# A nanobody on the helical face of an OmpR/PhoB-type domain

The surface this nanobody covers is largely helical, with exposed hydrophobic side chains bordered by charged and polar ones. It belongs to the target, a bacterial OmpR/PhoB-type domain-containing protein, and the sequence shown may be just one domain. All structures here are computed, and every effect on binding is judged from a prediction model's assessment of the interface, not measured.

Target sequence: MGTLIIDLDKFEVTAEGAKVELTATEFKILQLLASRRGRVLTRDQILDFLWGTEKAVVDRTVDVHIRNLREKLGAAASLIKNIRGVGYKLEE

Starting nanobody: DVQLVESGGGLVQPGGSLRLSCAYSGSLGSSFFMDWYRQAPGKERELVAGIIVTRRSGADSTNYADSVKGRFTISRDSAKNTVYLQMNSLKPEDTAVYYCNANVFRGGRIYNYWGQGTQVTVSS

Modelled complex:
């Protein structure tokens, strides 16, 4: 991704040349979106991959984690696109 | 450890059909996604089709590159541990090495696996 670098082995993210401290959930969401770059993942799909059989988790929880992730990414937050009524994708 | 093996490539005339298979060994778990990519000589590897398998869904979610929509169909047979790419109405520009790719969620991480590729040649 353009100015975003994800190191899977070290669980490290660099945005605009600076390290970003992410929670485990935030990192998983970013990793998931990056693995399907340019393609939308629905909130249900993100929930299923991250929380699986944890039925108490709802769609809004995904939105909260995405918001927190985007706040930490700064300028690179523009790479996370909200596709209204559908879900999220990572795209330049 | 996951291994992916593609098969079904070959030489075919324009307008013809081929079905590619991606057989996988090892555990993919209950939620994963698999993609078909292709790479023509001198070009970057590009996405062709993808399939998302989730624990909750009774139906798989699929997606296609614009260039293959309506002509290619991705599907799976879980009993055979295989994902297929049915390619119809083939064109010379579909000539490429086709690769299977899997993304598997395990232990809080996403693991990515690639097959070796299978050559598809569409020529008179």
């Amino acid at each position: 991704m353009g100015t975003l670098i994800i190191d899977l082995d070290k669980f490290e993210v660099t945005a605009e040349g600076a390290k970003v401290e992410l929670t485990a959930t935030e990192f998983k969401i970013l990793q998931l979106l990056a693995s399907r770059r340019g393609r939308v993942l629905t909130r249900d799909q993100i929930l299923d991959f991250l929380w699986g059989t944890e039925k108490a988790v709802v769609d809004r929880t995904v939105d909260v984690h995405i918001r927190n992730l985007r706040e930490k990414l700064g300028a690179a937050a523009s790479l996370i696109k909200n596709i209204r009524g559908v879900g999220y994708k990572l795209e330049e | 450890d996951v291994q992916l093996v593609e098969s079904g490539g070959g030489l075919v005339q324009p307008g013809g059909s081929l079905r590619l298979s991606c057989a996988y060994s090892g555990s993919l778990g209950s939620s994963f996604f698999m993609d078909w990519y292709r790479q023509a000589p001198g070009k970057e590897r590009e996405l062709v089709a993808g399939i998302i398998v989730t624990r909750r869904s009774g139906a798989d979610s699929t997606n296609y590159a614009d260039s293959v929509k309506g002509r290619f169909t991705i599907s799976r047979d879980s009993a055979k541990n295989t994902v297929y790419l049915q390619m119809n109405s083939l064109k010379p520009e579909d000539t490429a090495v086709y690769y299977c790719n899997a993304n598997v969620f395990r232990g809080g991480r996403i693991y990515n696996y690639w097959g070796q590729g299978t050559q598809v040649t569409v020529s008179s």

Numbering runs sequentially along each chain and follows no antibody scheme. At the start, binder residues F33, I52 and F105, from CDR1, CDR2 and CDR3 respectively, gather around target F49, while binder D35 forms salt bridges with target R36 and R39. Each candidate is made from the best design so far and compared with it. Substitutions are always in the binder.

## CDR3 and CDR1 along the target helices

The first candidate carries R109->L, replacing a CDR3 arginine that rests against target F11. Predicted binding is essentially unchanged, and the starting design stays. Leucine keeps the contact, which suggests that a hydrocarbon chain serves here with or without a charge.

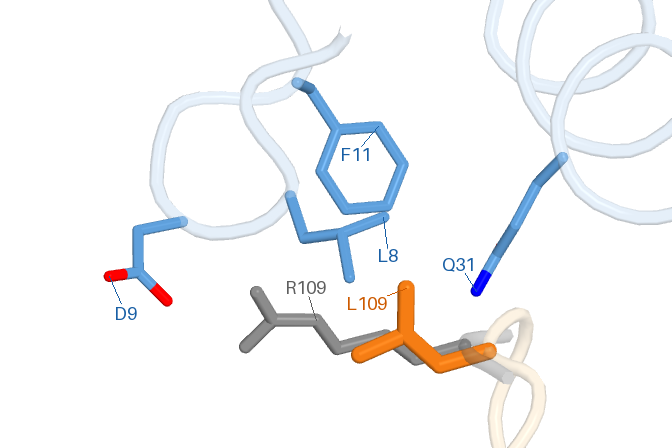
R109->L near target L8, D9, F11 and Q31, with the old side chain in gray, the new one in orange and target residues in blue. The close-ups each come from a single predicted structure, whose polar contacts are dashed; the discussion ignores those that don't recur across predictions.

F32->Y adds a hydroxyl to a CDR1 ring that only grazes target F49. The calculation has no real preference, and the substitution is set aside. Tyrosine remains just as marginal to the interface.

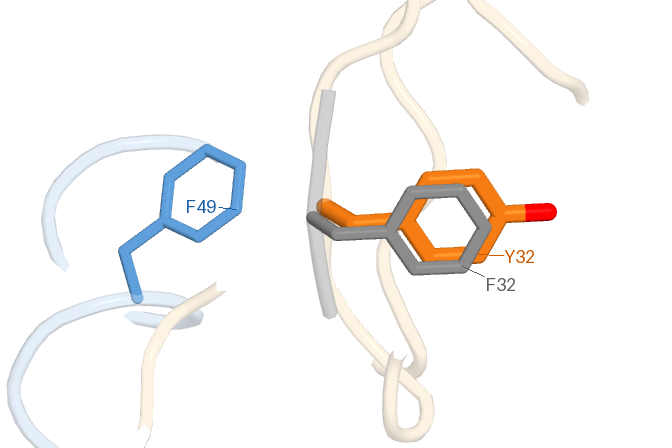
F32->Y beside target F49.

The next candidate combines R56->Q in CDR2 with I110->F in CDR3. The arginine lies near the like-charged target K55, and the isoleucine sits against target Q31 and L32. The pair is disfavored by the calculation. Glutamine finds no stable partner, while phenylalanine extends to target S35 and binder F105 trades target L32 for K28 and L50. The larger ring may disturb nearby packing, but the two effects cannot be separated.

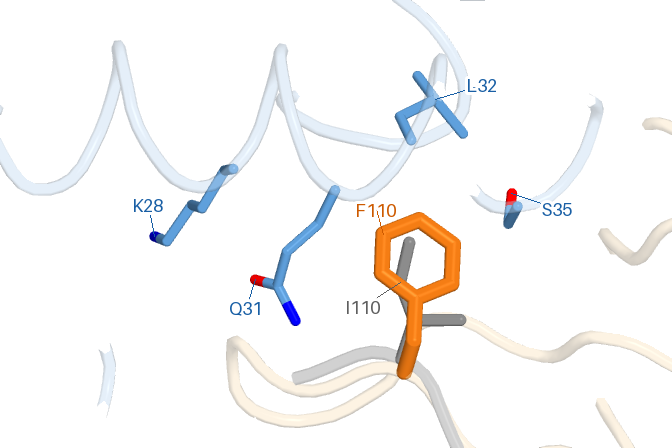
I110->F with target K28, Q31, L32 and S35.

I110->T alone puts a smaller, polar side chain where isoleucine meets target Q31 and L32. The result is a predicted loss. Threonine touches target S35 instead, and binder R55 loses its salt bridge to target D48. New backbone hydrogen bonds elsewhere apparently fail to make up for the lost contacts.

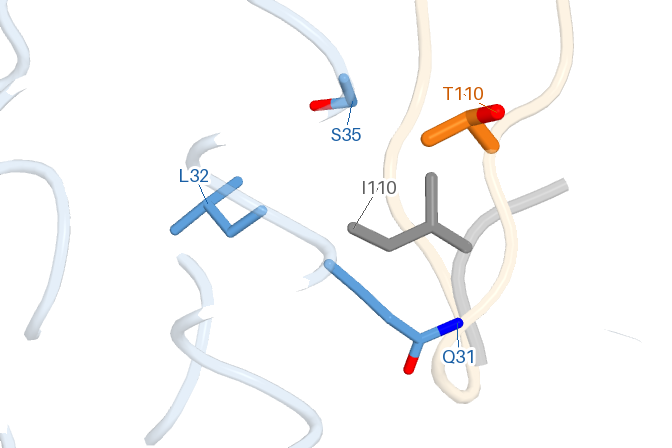
I110->T with target Q31, L32 and S35.

G108->Y places a ring on a CDR3 glycine that only brushes target K28. Computed binding stays about level, so glycine remains. Tyrosine lies against target F11, A24 and K28 and makes a backbone hydrogen bond to Q31, but binder I110 leaves target L32. Gain and loss may cancel.

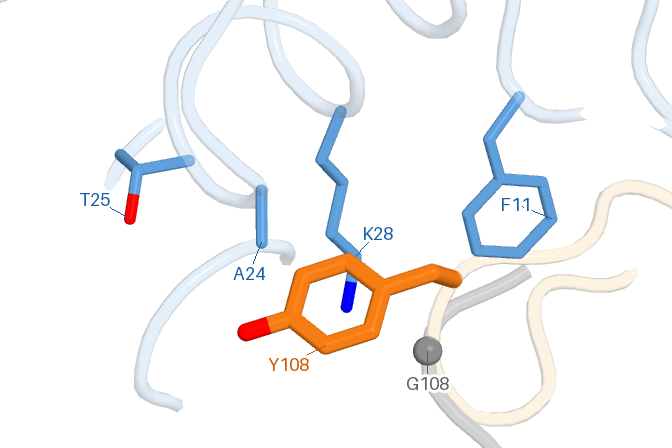
G108->Y among target F11, A24, T25 and K28.

In CDR1, S31->Y replaces a serine that hydrogen-bonds to target D48 and touches F49. This too is neutral in the calculation and is not kept. Tyrosine contacts target L32, D48 and F49 and hydrogen-bonds to the Q45 backbone. Binder F33 and I52 both lose target F49, so the ring seems to compete with its neighbors for the same surface.

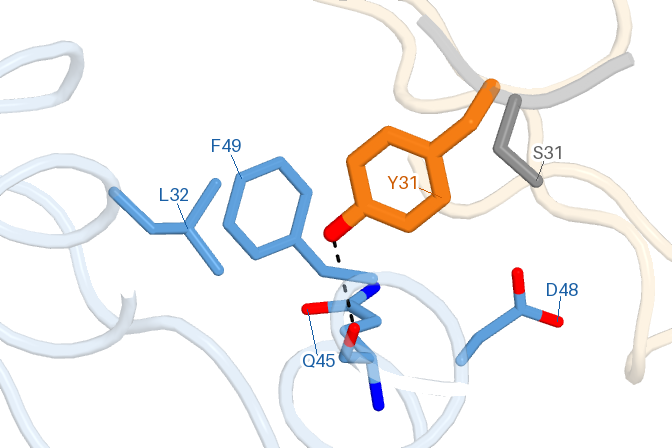
S31->Y with target L32, Q45, D48 and F49.

## The hydrophobic surfaces around target F49 and F11

F105->I exchanges the CDR3 ring that lies on target L32 and F49 for a branched aliphatic chain. Binding is expected to be much the same, and phenylalanine stays. Isoleucine retains only target F49, suggesting that the L32 contact is dispensable from this position.

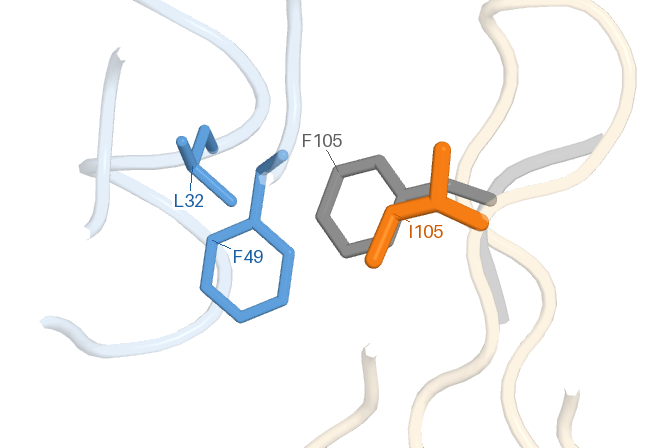
F105->I beside target L32 and F49.

F33->W enlarges the CDR1 ring that meets target L32, R36 and F49. The substitution is favored by the calculation, and this candidate becomes the best design so far. Tryptophan keeps those partners and adds target S35. Binder F105 gains target K28 and L50, and binder G108 makes a backbone hydrogen bond to target Q31, although binder D35 loses its bridge to target R36. The broader indole probably fills the space between the helices more fully.

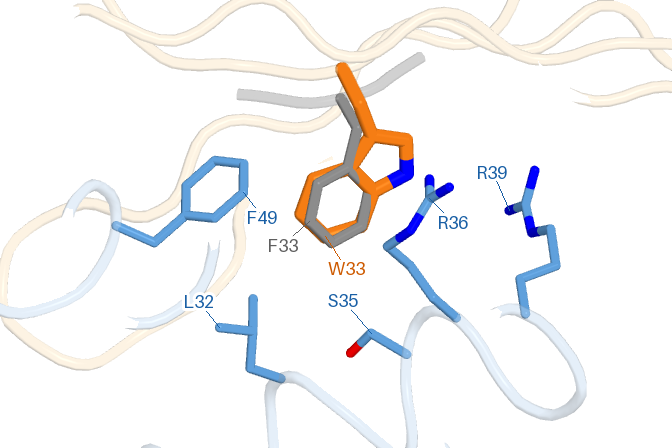
F33->W with target L32, S35, R36, R39 and F49.

With W33 in place, S31->N and G108->L are made together. The serine contacts target D48 and F49, while the glycine offers only its backbone hydrogen bond to target Q31. The pair brings a predicted gain and is carried forward into the new best design so far. Leucine keeps that bond and covers target F11, A24, F27 and K28, whereas asparagine hardly engages the target. Binder W33 now reaches target L41 and Q45, and binder D35 switches from target R39 to R36. Burial of the leucine is a plausible cause, though neither substitution is tested alone.

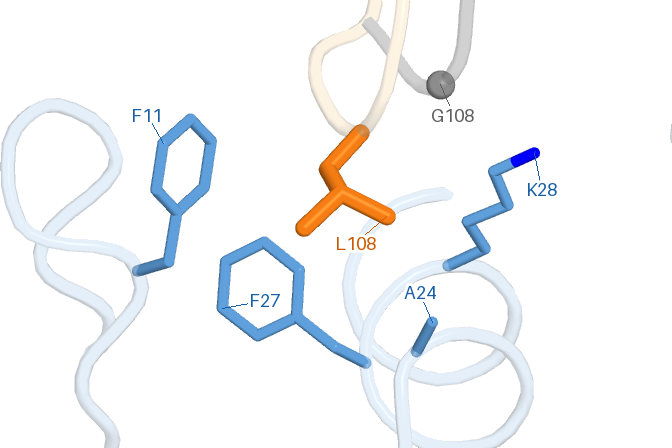
G108->L among target F11, A24, F27 and K28.

L108->V shortens the side chain lying on target F11, A24, F27 and K28. This candidate is expected to be a weaker binder, so leucine stays. Valine has the same partners and the same backbone hydrogen bond, leaving the loss unexplained by contacts alone. Its shorter reach may make the fit less snug.

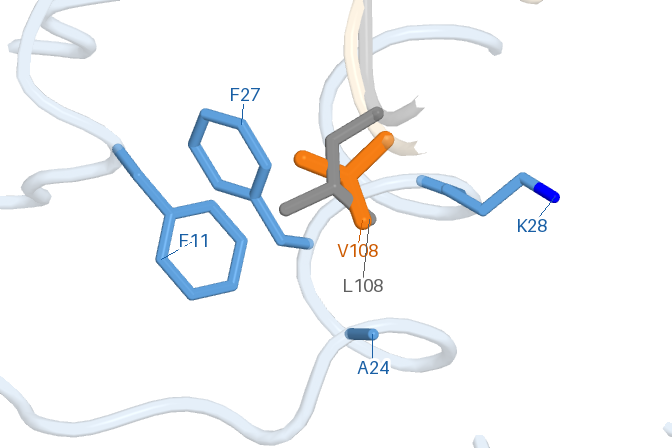
L108->V among target F11, A24, F27 and K28.

## Loop residues at the margins of contact

N103->D introduces a negative charge at a CDR3 position in faint contact with target R36 and F49. The predicted loss is large, and the nanobody can no longer be placed reliably on the target. Despite the nearby arginine, a carboxylate may be costly to bury here, or the loop may need the amide as a hydrogen-bond donor.

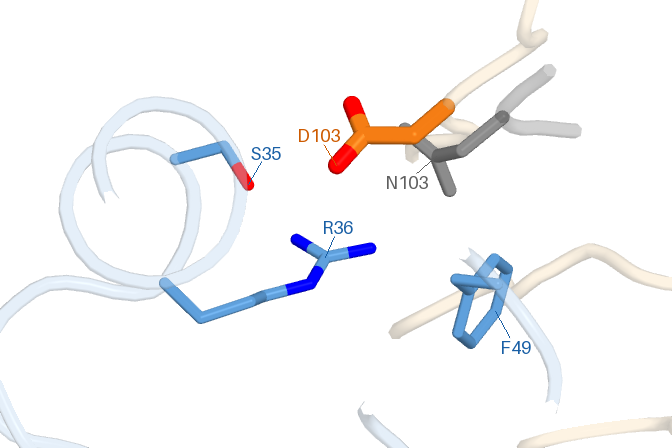
N103->D near target S35, R36 and F49.

G107->T adds a branched side chain to a CDR3 glycine that just skims target K28. It is strongly disfavored by the calculation. Threonine makes no lasting target contact, and binder W33 slips away from target L41 and Q45. Glycine may permit a backbone turn that other residues adopt poorly, with consequences across the interface.

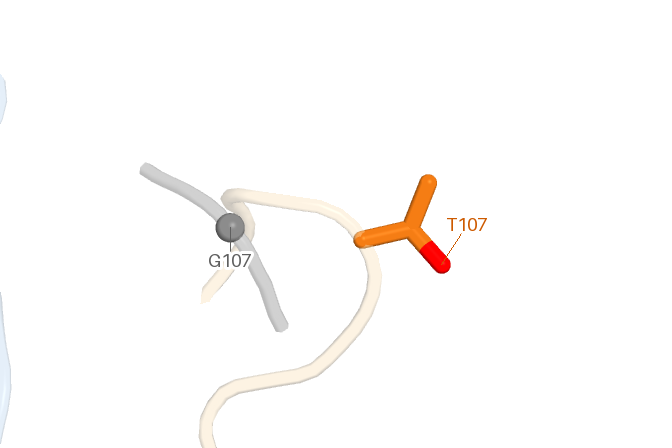
G107->T, with the old binder laid onto the new pose and no target residue near enough to draw.

F32->Y is now made alongside N31, W33 and L108, where the phenylalanine still only grazes target F49. This time a much weaker binder is expected. Tyrosine's own contact is equally slight, but binder Y37 loses a hydrogen bond to target R39 and binder I110 loses target F49. Local contacts do not explain the contrast with the earlier neutral result; the altered loops may simply have less room for a hydroxyl.

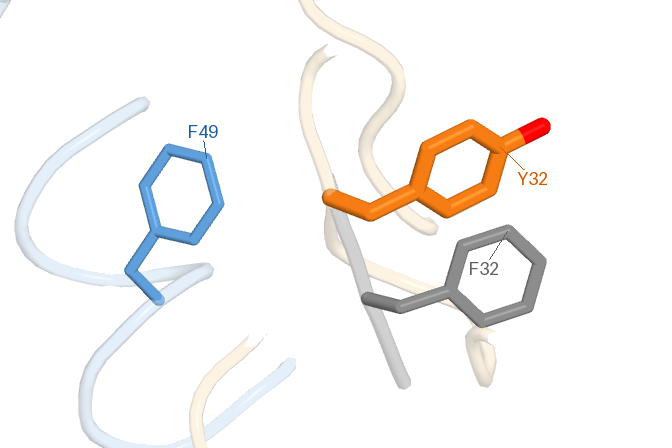
F32->Y next to target F49.

## Across the interface, from target K28 to R36 and G52

W33->H and L108->F alter two patches at once. The tryptophan spans target L32, R36, L41, Q45 and F49, and the leucine covers target F11, A24, F27 and K28. The calculation strongly disfavors the pair and yields no dependable binding arrangement. Histidine offers less nonpolar surface and phenylalanine is bulkier than leucine, so either could be responsible.

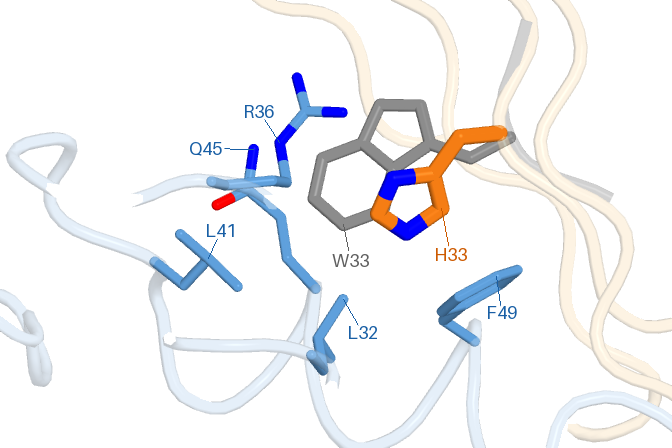
W33->H, with the variant laid onto the earlier design's pose, near target L32, R36, L41, Q45 and F49.

G107->L comes with I110->H. The glycine lightly touches target K28, while the isoleucine lies against target Q31, L32 and F49 and makes a backbone hydrogen bond to Q31. A large predicted loss follows. The nanobody shifts, neither new side chain makes more than glancing contact, and binder D35 parts from target R36. This fits the earlier losses at both positions without showing which matters more.

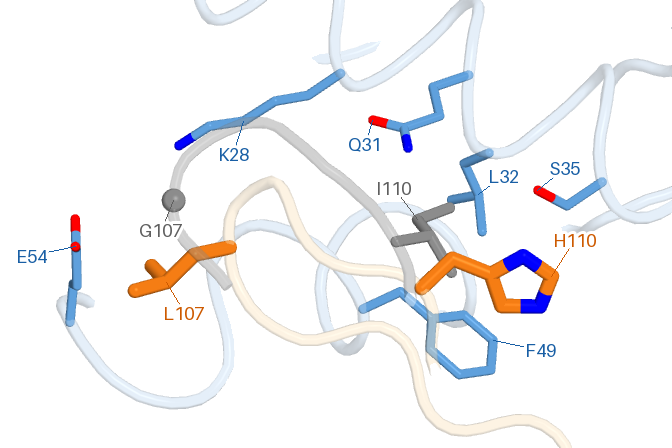
I110->H and G107->L with target K28, Q31, L32, S35, F49 and E54.

D35->W replaces the CDR1 carboxylate paired with target R36. The candidate is expected to bind far more weakly, and its placement is uncertain. Tryptophan cannot form the salt bridge, and its bulk probably adds crowding to the loss of charge.

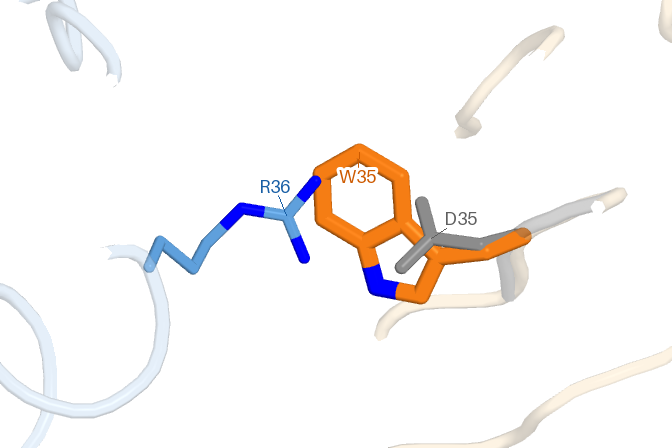
D35->W beside target R36, with the variant laid onto the earlier design's pose.

In CDR2, T54->F enlarges a residue resting against target G52. It is heavily disfavored by the calculation, with no trustworthy complex to inspect. Contact with glycine means a close approach to the target backbone, which may leave no space for a phenyl ring.

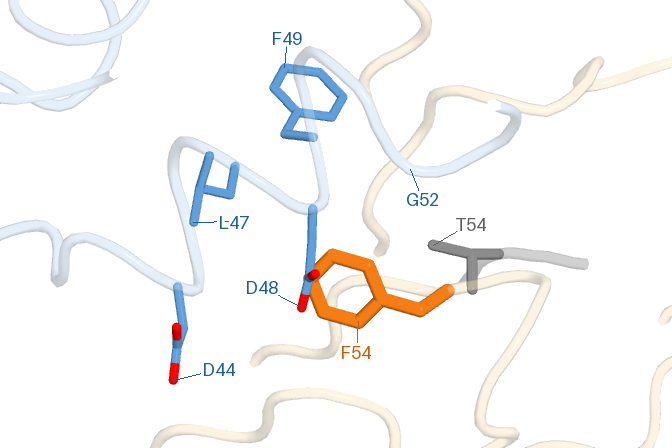
T54->F, overlaid on the earlier design's pose, near target D44, L47, D48, F49 and G52.

D35->L and F105->I change both the partner of target R36 and the ring lying on target K28, F49 and L50. The predicted loss is again large, and no reliable pose emerges. Removal of the charge is the likelier cause, since D35->W also fares badly and F105->I alone is neutral in the starting design. That neutrality, however, need not carry over to this background.

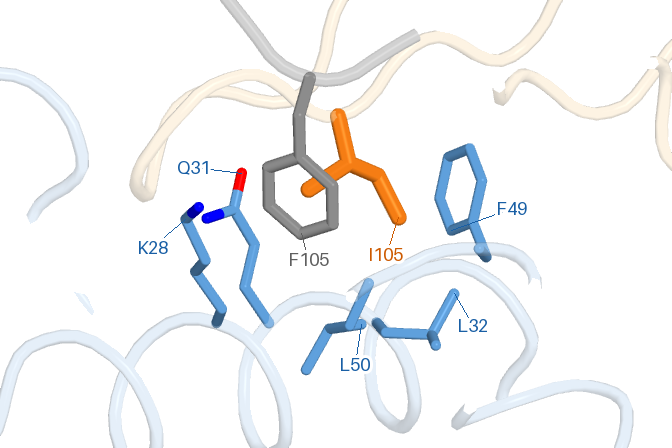
F105->I, overlaid on the earlier design's pose, with target K28, Q31, L32, F49 and L50.

I52->L and F105->W keep each side chain within its chemical class. The CDR2 isoleucine touches target Q45, D48 and F49, and the phenylalanine touches target K28, F49 and L50. The calculation points to a much weaker binder. Leucine gives up target D48, while tryptophan keeps the old ring's partners and hydrogen-bonds to the backbone of target F49. Binder L108, however, withdraws from target A24 and F27. The new bond may come at the expense of nonpolar packing, though neither substitution can be singled out.

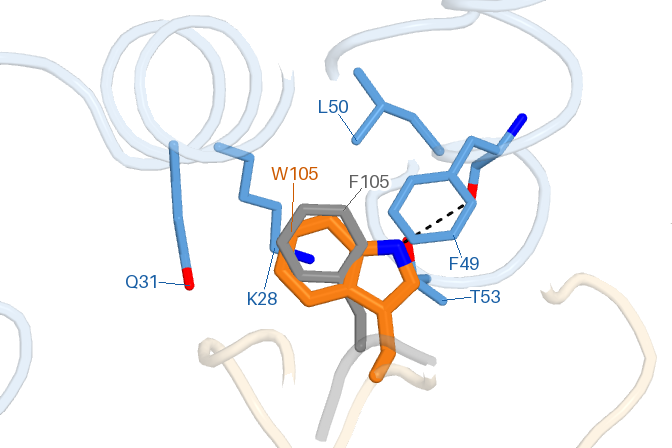
F105->W with target K28, Q31, F49, L50 and T53.

## The interface as a whole

The best design overall carries S31->N, F33->W and G108->L. It shows a large predicted gain over the start, and its interface is modelled with moderate confidence.

Final nanobody: DVQLVESGGGLVQPGGSLRLSCAYSGSLGSNFWMDWYRQAPGKERELVAGIIVTRRSGADSTNYADSVKGRFTISRDSAKNTVYLQMNSLKPEDTAVYYCNANVFRGLRIYNYWGQGTQVTVSS

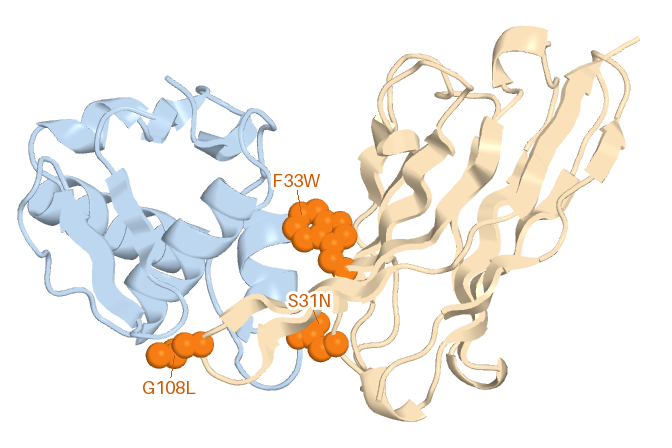
The final complex, with the target in pale blue, the binder in pale orange and side chains that differ from the start as orange spheres.

The predictions favor broad nonpolar coverage around target L32 and F49, supplied by tryptophan at binder position 33, isoleucines at 52 and 110, and phenylalanine at 105. On the adjoining patch of target F11, A24, F27 and K28, they prefer leucine to valine at binder position 108. Along the polar border, they favor keeping binder D35 opposite target R36, while in the final model binder Y37 meets target R39 and binder R56 and S61 meet target D48.

The calculations also favor retaining binder F32, N103 and G107, little as these touch the target. They argue against a bulky ring at binder position 54, a polar residue at 110 and a hydrophobic replacement for the aspartate at 35. On this surface, extra bulk is predicted to help when it extends the existing packing, and to offer little or do harm when it displaces a neighbor.